Substitutions in a nanobody against the flagellar export chaperone FliS

The target is FliS from Desulfuribacillus alkaliarsenatis: MTATPEELTLLLYGGAVKFMKQTIACMKANNITEANTANQRAQAIFEELMCSLDQEGQPEMSQQLYNLYEYINYSLVDANIKKDPQIIEQMIEFTNELRSTWQEAIKLVRTKK

The starting nanobody, numbered sequentially along its chain, is: QVQLVESGGGLVQAGGSLRLSCAASGSISSIVADGWYRQAPGKERELVAAIINFPGITYYADSVKGRFTISRDNAKNTVYLQMNSLKPEDTAVYYCAAVLRGSSDLYWGQGTQVTVSS

The predicted pose of the binder on its target:
Amino acid sequence: MTATPEELTLLLYGGAVKFMKQTIACMKANNITEANTANQRAQAIFEELMCSLDQEGQPEMSQQLYNLYEYINYSLVDANIKKDPQIIEQMIEFTNELRSTWQEAIKLVRTKK
Amino acid sequence: QVQLVESGGGLVQAGGSLRLSCAASGSISSIVADGWYRQAPGKERELVAAIINFPGITYYADSVKGRFTISRDNAKNTVYLQMNSLKPEDTAVYYCAAVLRGSSDLYWGQGTQVTVSS
Repeated sequence: MTATPEELTLLLYGGAVKFMKQTIACMKANNITEANTANQRAQAIFEELMCSLDQEGQPEMSQQLYNLYEYINYSLVDANIKKDPQIIEQMIEFTNELRSTWQEAIKLVRTKK
Repeated sequence: QVQLVESGGGLVQAGGSLRLSCAASGSISSIVADGWYRQAPGKERELVAAIINFPGITYYADSVKGRFTISRDNAKNTVYLQMNSLKPEDTAVYYCAAVLRGSSDLYWGQGTQVTVSS
């Protein structure tokens, strides 16, 4: 069984949220080394998403998504510098809304009448 | 239940422009994405353009890139398809569709005819 690109994207969003939650938990426990590691793992997921964008096939959508992922990664870096879990909480909310919307929107690609 | 009503179709010469509208009514607060499809006689319905309302991401089929623009007016619950530089091969019935949160199927409009003459 092979995940479609859309299913893989949803799994990656889920993984990023998991690592962002781990970052917050470590920050609250004053475990800075593990907070940095979890944050870097979340950033790596958004880097993977950026690298997998189909710039030639869907250049407008790809640029829009690239900008969103870059904003998230910039915010995760900022949160790590400031040790501010509220910034990461905002990124979790943003990623979950993107995940939920994406989950519904793939119906447009798969449906014929 | 959501009702979708298309308008703006018609006859236009090649190179011309049309703007299609799709007004939504009913239980509209759950609409998360909209699409425009078209179907020429004897062909399968194809997705032409889509907009994902959060955060406003747009998609276009290769055949319409650079010529068509999808947009959404959230206050009016209306999605638009601006069609420029029309070609005879754009002739089709155009349908709007909406994706509702939690729904298993798309909601469809009735369709509007676009005819592009040479």

All structures and binding effects here are computed rather than measured.

The first candidate is A50->L in CDR2, where the alanine only grazes target L108. Applied to this binder, it yields a looser predicted binder of FliS, and the starting sequence remains the working design. The complex can no longer be modeled reliably, so there are no new contacts to read. Leucine may be too large for this spot.

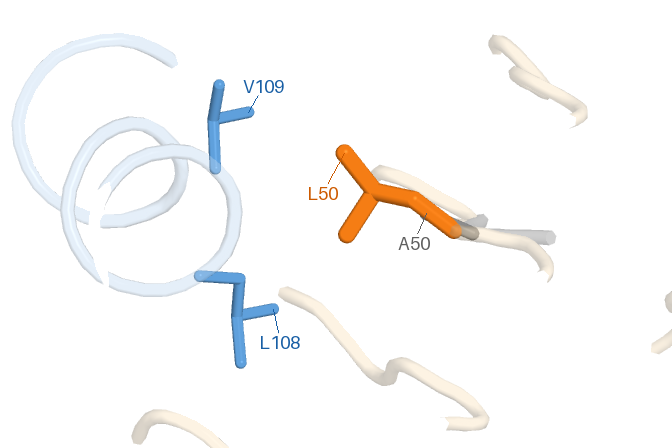
A50->L near target L108 and V109, with the old side chain in gray, the new one in orange and target residues in blue. Dashes in these pictures mark polar contacts in a single prediction; only those that persist from model to model count as bonds in the text.

What is modeled next is S103->E + S104->E in CDR3. Binder S103 hydrogen-bonds through its backbone to target K107, which binder S104 brushes. The pair appears to enhance predicted binding and enters the working design. Both contacts persist, and binder R101 gains a salt bridge to target E97. Negative charge near the target's lysine may help, though neither glutamate forms a salt bridge and their effects cannot be separated.

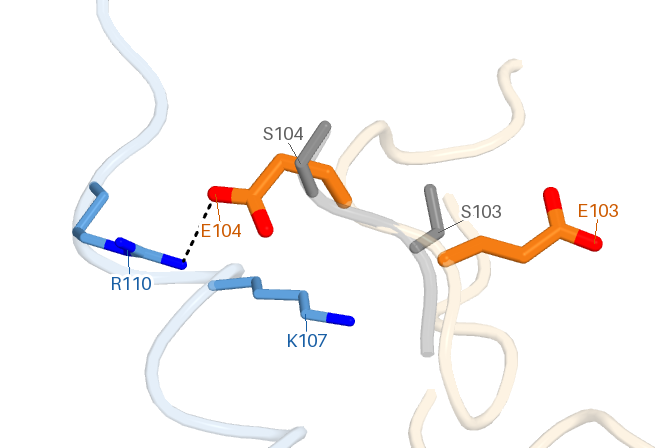
S103->E + S104->E with target K107 and R110.

P55->K replaces a CDR2 proline that rests against target L68. This variant gains predicted affinity and is carried forward. The lysine touches both L68 and F94 of the target, while binder F54 adds a contact with target T101 and binder I57 one with target L68. The long hydrocarbon stem of lysine probably covers this nonpolar patch better, enough to outweigh the loss of binder R101's salt bridge.

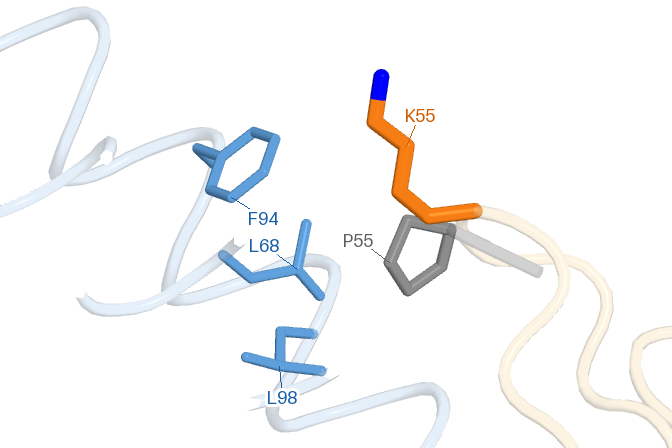
P55->K with target L68, F94 and L98.

V99->M alters a CDR3 valine lying against target E104 and L108. It yields a much looser predicted binder and is dropped. No dependable bound arrangement emerges, which suggests that a space suited to compact valine cannot take the longer methionine.

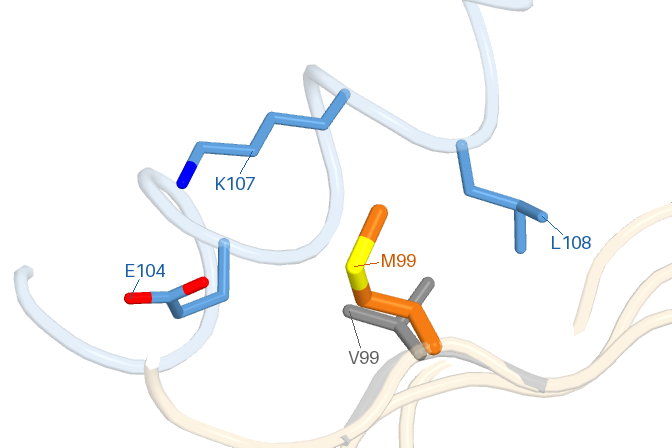
V99->M with target E104, K107 and L108.

The next model carries A33->V in CDR1, where the alanine meets target A105. It appears to impair predicted binding, so the working design keeps alanine. The valine reaches target L108 as well as A105, and binder R101 recovers its salt bridge, but framework R45 loses touch with target K113. The contacts give no clear explanation, although the extra bulk might crowd its surroundings.

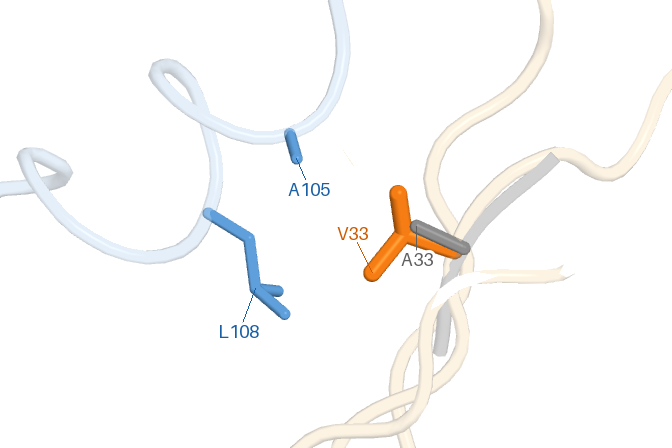
A33->V with target A105 and L108.

F54->Y adds a hydroxyl to a CDR2 ring that contacts target L68, F94, E97, L98 and T101. The variant loses predicted affinity and is set aside. Tyrosine keeps E97, L98 and T101 but gives up L68 and F94. A hydroxyl is costly to bury without a hydrogen-bond partner, and it may push the ring away from those nonpolar residues.

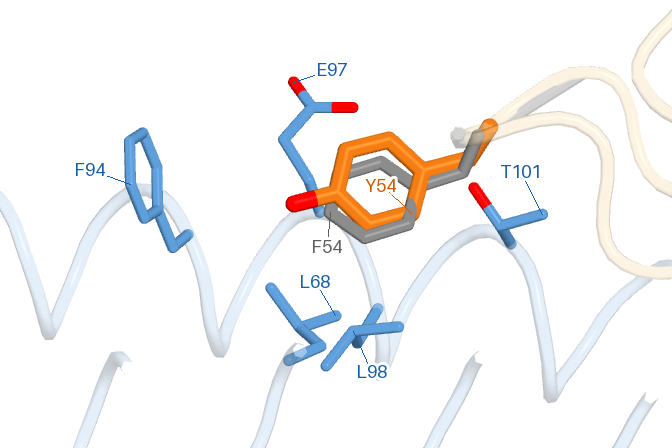
F54->Y with target L68, F94, E97, L98 and T101.

F54->V + G102->N changes the same ring along with a CDR3 glycine whose backbone hydrogen-bonds to target E104. Together they yield a far looser predicted binder, and neither is kept. The asparagine preserves the backbone bond, while valine, like tyrosine, misses target L68 and F94. Shortened reach is a plausible cause, but losing glycine's flexibility could also contribute.

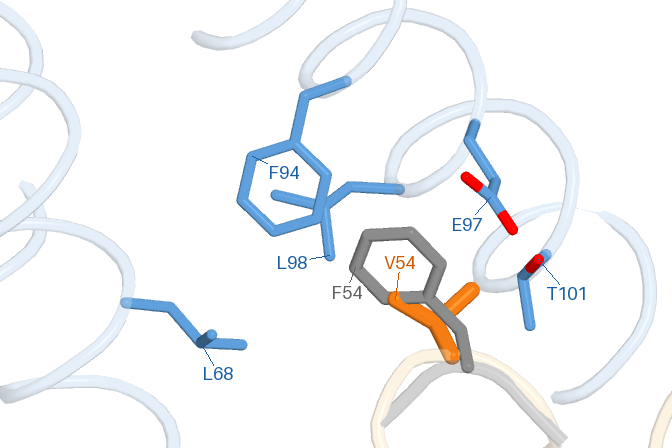
F54->V with target L68, F94, E97, L98 and T101.

In Y59->I, the CDR2 tyrosine being replaced lies against target Q58 and M61. The substitution appears to weaken modeled binding and is not adopted. Isoleucine holds M61 but loses Q58. Elsewhere, binder A33 picks up target L108, and binder R45 releases target K113. The broad ring probably reaches the target's loop around Q58 in a way that a shorter, branched chain cannot.

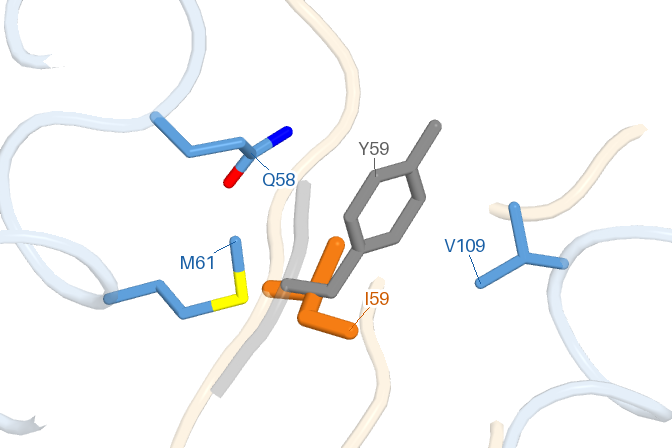
Y59->I with target Q58, M61 and V109.

T58->V acts on a CDR2 threonine that hydrogen-bonds to target Q64 through both backbone and side chain. This variant gains predicted affinity and becomes the working design. Valine retains the backbone bond and settles against target E60. The two side chains have nearly the same shape, so the hydroxyl's bond may not have repaid the cost of taking it out of water.

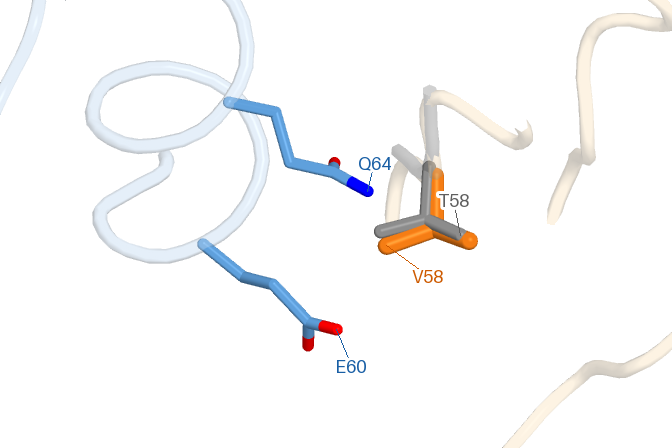
T58->V with target E60 and Q64.

A33->V + I52->A combines a change at the alanine facing target A105 with one at a CDR2 isoleucine touching target T101, W102 and A105. The combination yields a tighter predicted binder, and both substitutions are retained. Binder V33 contacts target A105 and L108, while binder A52 only skims target T101. Binder L47 and L106 lose target L108, and binder F54 loses target T101.

Because A33->V alone was unfavorable, trimming position 52 may make room for the valine on the same stretch of target helix. That remains an inference, since I52->A is not tested alone and position 58 has changed in the meantime.

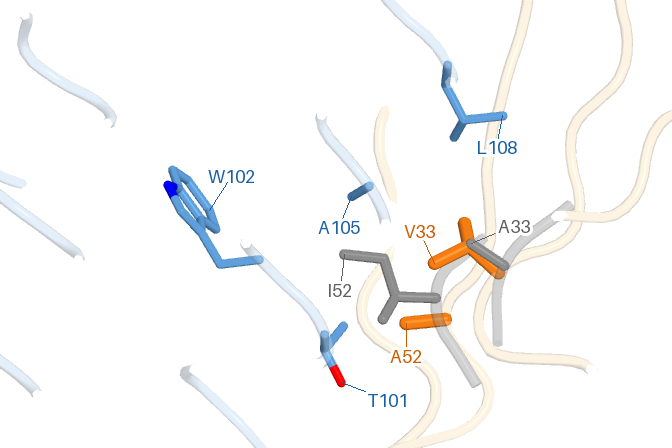
A33->V + I52->A with target T101, W102, A105 and L108.

What is modeled now is D34->T + G56->S. Binder D34 has no lasting contact with the target, and binder G56 makes a backbone hydrogen bond to target Q64. Predicted binding appears essentially unaffected, and the working design stands. The threonine also stays clear of the target and the serine keeps the backbone bond, so the interface sees little difference.

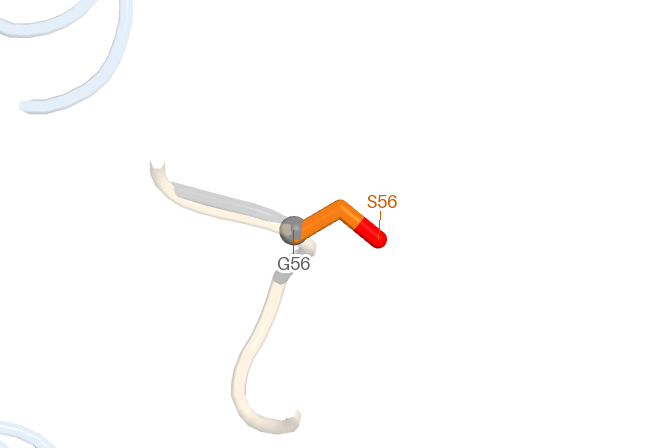
Close-up of G56->S, with no target residue near enough to draw.

G56->S + L100->V changes that same glycine and a CDR3 leucine in slight contact with target E104 and K107. The variant roughly keeps its predicted affinity and is not taken up. The backbone bond to target Q64 survives, and valine touches E104 and K107 just as lightly. Position 100 seems too peripheral for this shortening to matter.

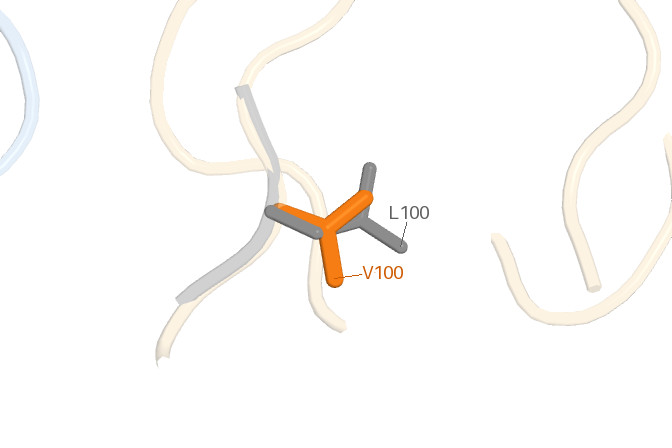
Close-up of L100->V, with no target residue near enough to draw.

Y59->G + E103->D removes the ring resting on target Q58 and shortens the glutamate whose backbone bonds to target K107. It yields a far looser predicted binder and is discarded. Aspartate keeps that bond, but glycine hardly reaches target Q58 or M61. Binder I57 also loses M61, although binder L47 and L106 regain target L108. Given the result with Y59->I, the missing ring is the likelier cause, but the aspartate may share in it.

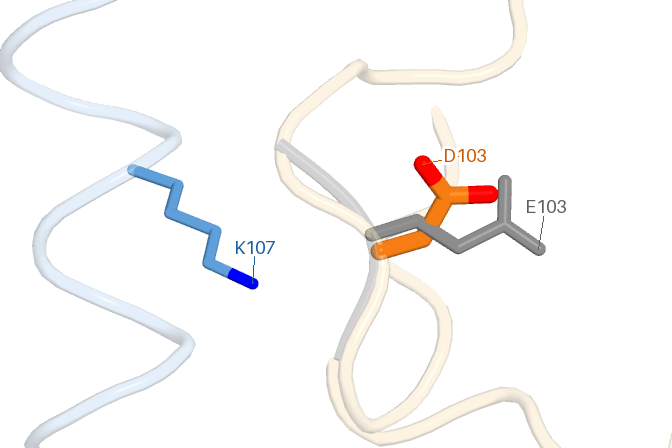
E103->D with target K107.

V32->T + V58->T puts hydroxyls on two binder valines. V32 in CDR1 touches target T101 and E104, while V58 lies against target E60 and bonds through its backbone to target Q64. The pair appears to impair modeled binding, so both valines stay. Binder T32 loses target T101, while binder T58 adds side-chain hydrogen bonds to target E60 and Q64. Binder V33 also gains target E104, and binder L106 gains target L108. The result agrees with the earlier preference for valine at 58, though position 32 may contribute. Added hydrogen bonds do not guarantee a better design.

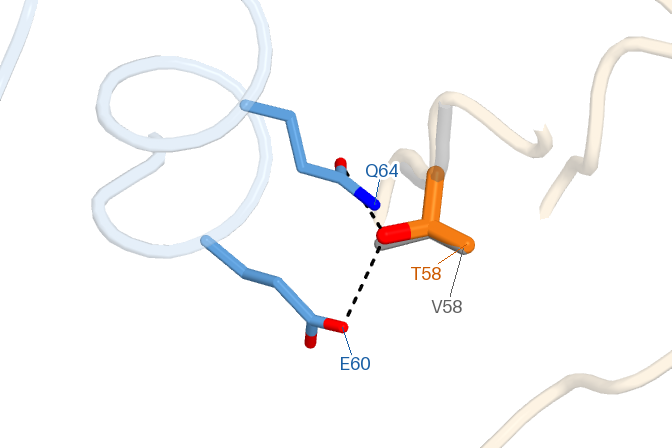
V58->T with target E60 and Q64.

G56->S now comes alone, at the glycine that bonds to target Q64. The variant keeps about the same predicted affinity, and the working design retains glycine. Serine makes the same backbone bond, which evidently does not depend on the absence of a side chain.

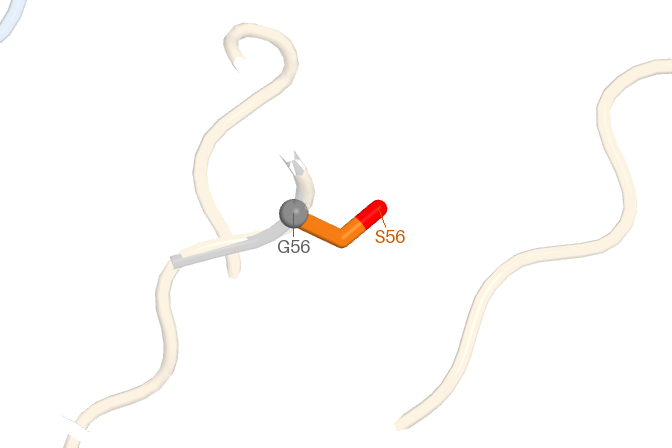
Close-up of G56->S, with no target residue near enough to draw.

K55->N + L100->V replaces the lysine lying across target L68 and F94, together with the leucine at the fringe of target E104 and K107. This yields a much looser predicted binder and is not carried forward. Asparagine loses F94 and only brushes target L68 and L98. Binder V100 gains a backbone bond to target K107, and binder I57 and Y59 pick up target Q64 and M61 respectively. Since L100->V was tolerated alongside G56->S, the short, polar asparagine is the probable cause.

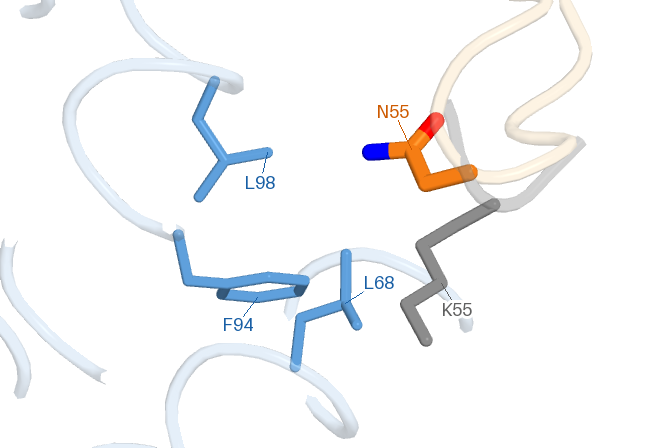
K55->N with target L68, F94 and L98.

K55->L + I57->N changes that lysine and a CDR2 isoleucine resting on target M61. The pair appears to impair predicted binding severely and is dropped. The model offers no trustworthy placement of the binder. A polar asparagine may suit the methionine poorly, or branched leucine may not fit where lysine does, and this candidate cannot distinguish the two.

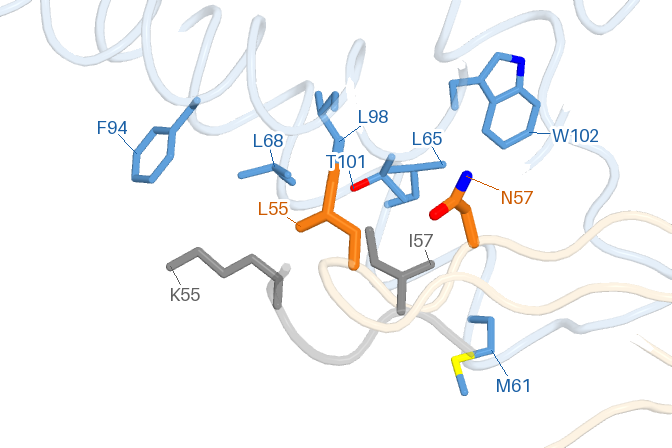
K55->L + I57->N with target M61, L65, L68, F94, L98, T101 and W102.

The best design overall carries A33->V + I52->A + P55->K + T58->V + S103->E + S104->E. Its interface is modeled with confidence, and it is predicted to bind far better than the starting nanobody. Its sequence is: QVQLVESGGGLVQAGGSLRLSCAASGSISSIVVDGWYRQAPGKERELVAAIANFKGIVYYADSVKGRFTISRDNAKNTVYLQMNSLKPEDTAVYYCAAVLRGEEDLYWGQGTQVTVSS

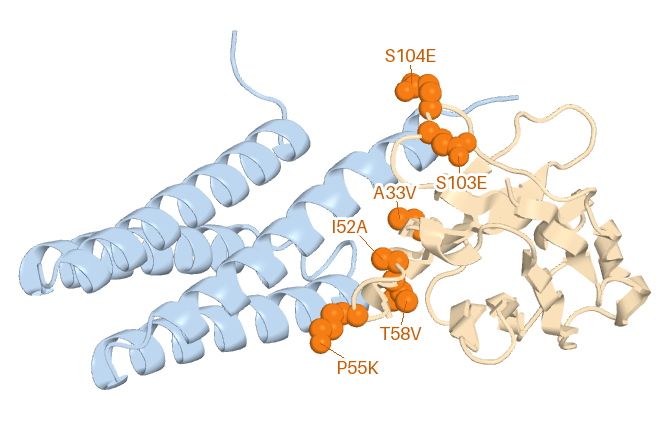
The final complex, with the target in pale blue, the binder in pale orange and side chains that differ from the start as orange spheres.

Against FliS, the predictions favor a CDR2 that covers the target's nonpolar helical surface closely. That means phenylalanine at binder position 54 against target F94, E97 and L98, a long lysine at 55 across L68 and F94, and isoleucine at 57 on M61. Valine is preferred to threonine at 58 beside target E60, and tyrosine suits 59 against target Q58. Backbone hydrogen bonds from binder positions 56, 58 and 60 hold target Q64 and Q58.

Along the target helix from T101 to L108, the predictions favor compact side chains at binder positions 32, 33, 50 and 99, with valine at 33 favored when paired with alanine at 52. Framework Y37 holds target L108. In CDR3, binder R101 pairs with target E97, the backbones of 102 and 103 bond to target E104 and K107, and glutamates at 103 and 104 are favored as a pair. Binder positions 34, 56 and 100 tolerate the modest changes tried. The models argue against extra bulk at 50 or 99, a hydroxyl on the ring at 54, a short polar residue at 55, and removal of the ring at 59.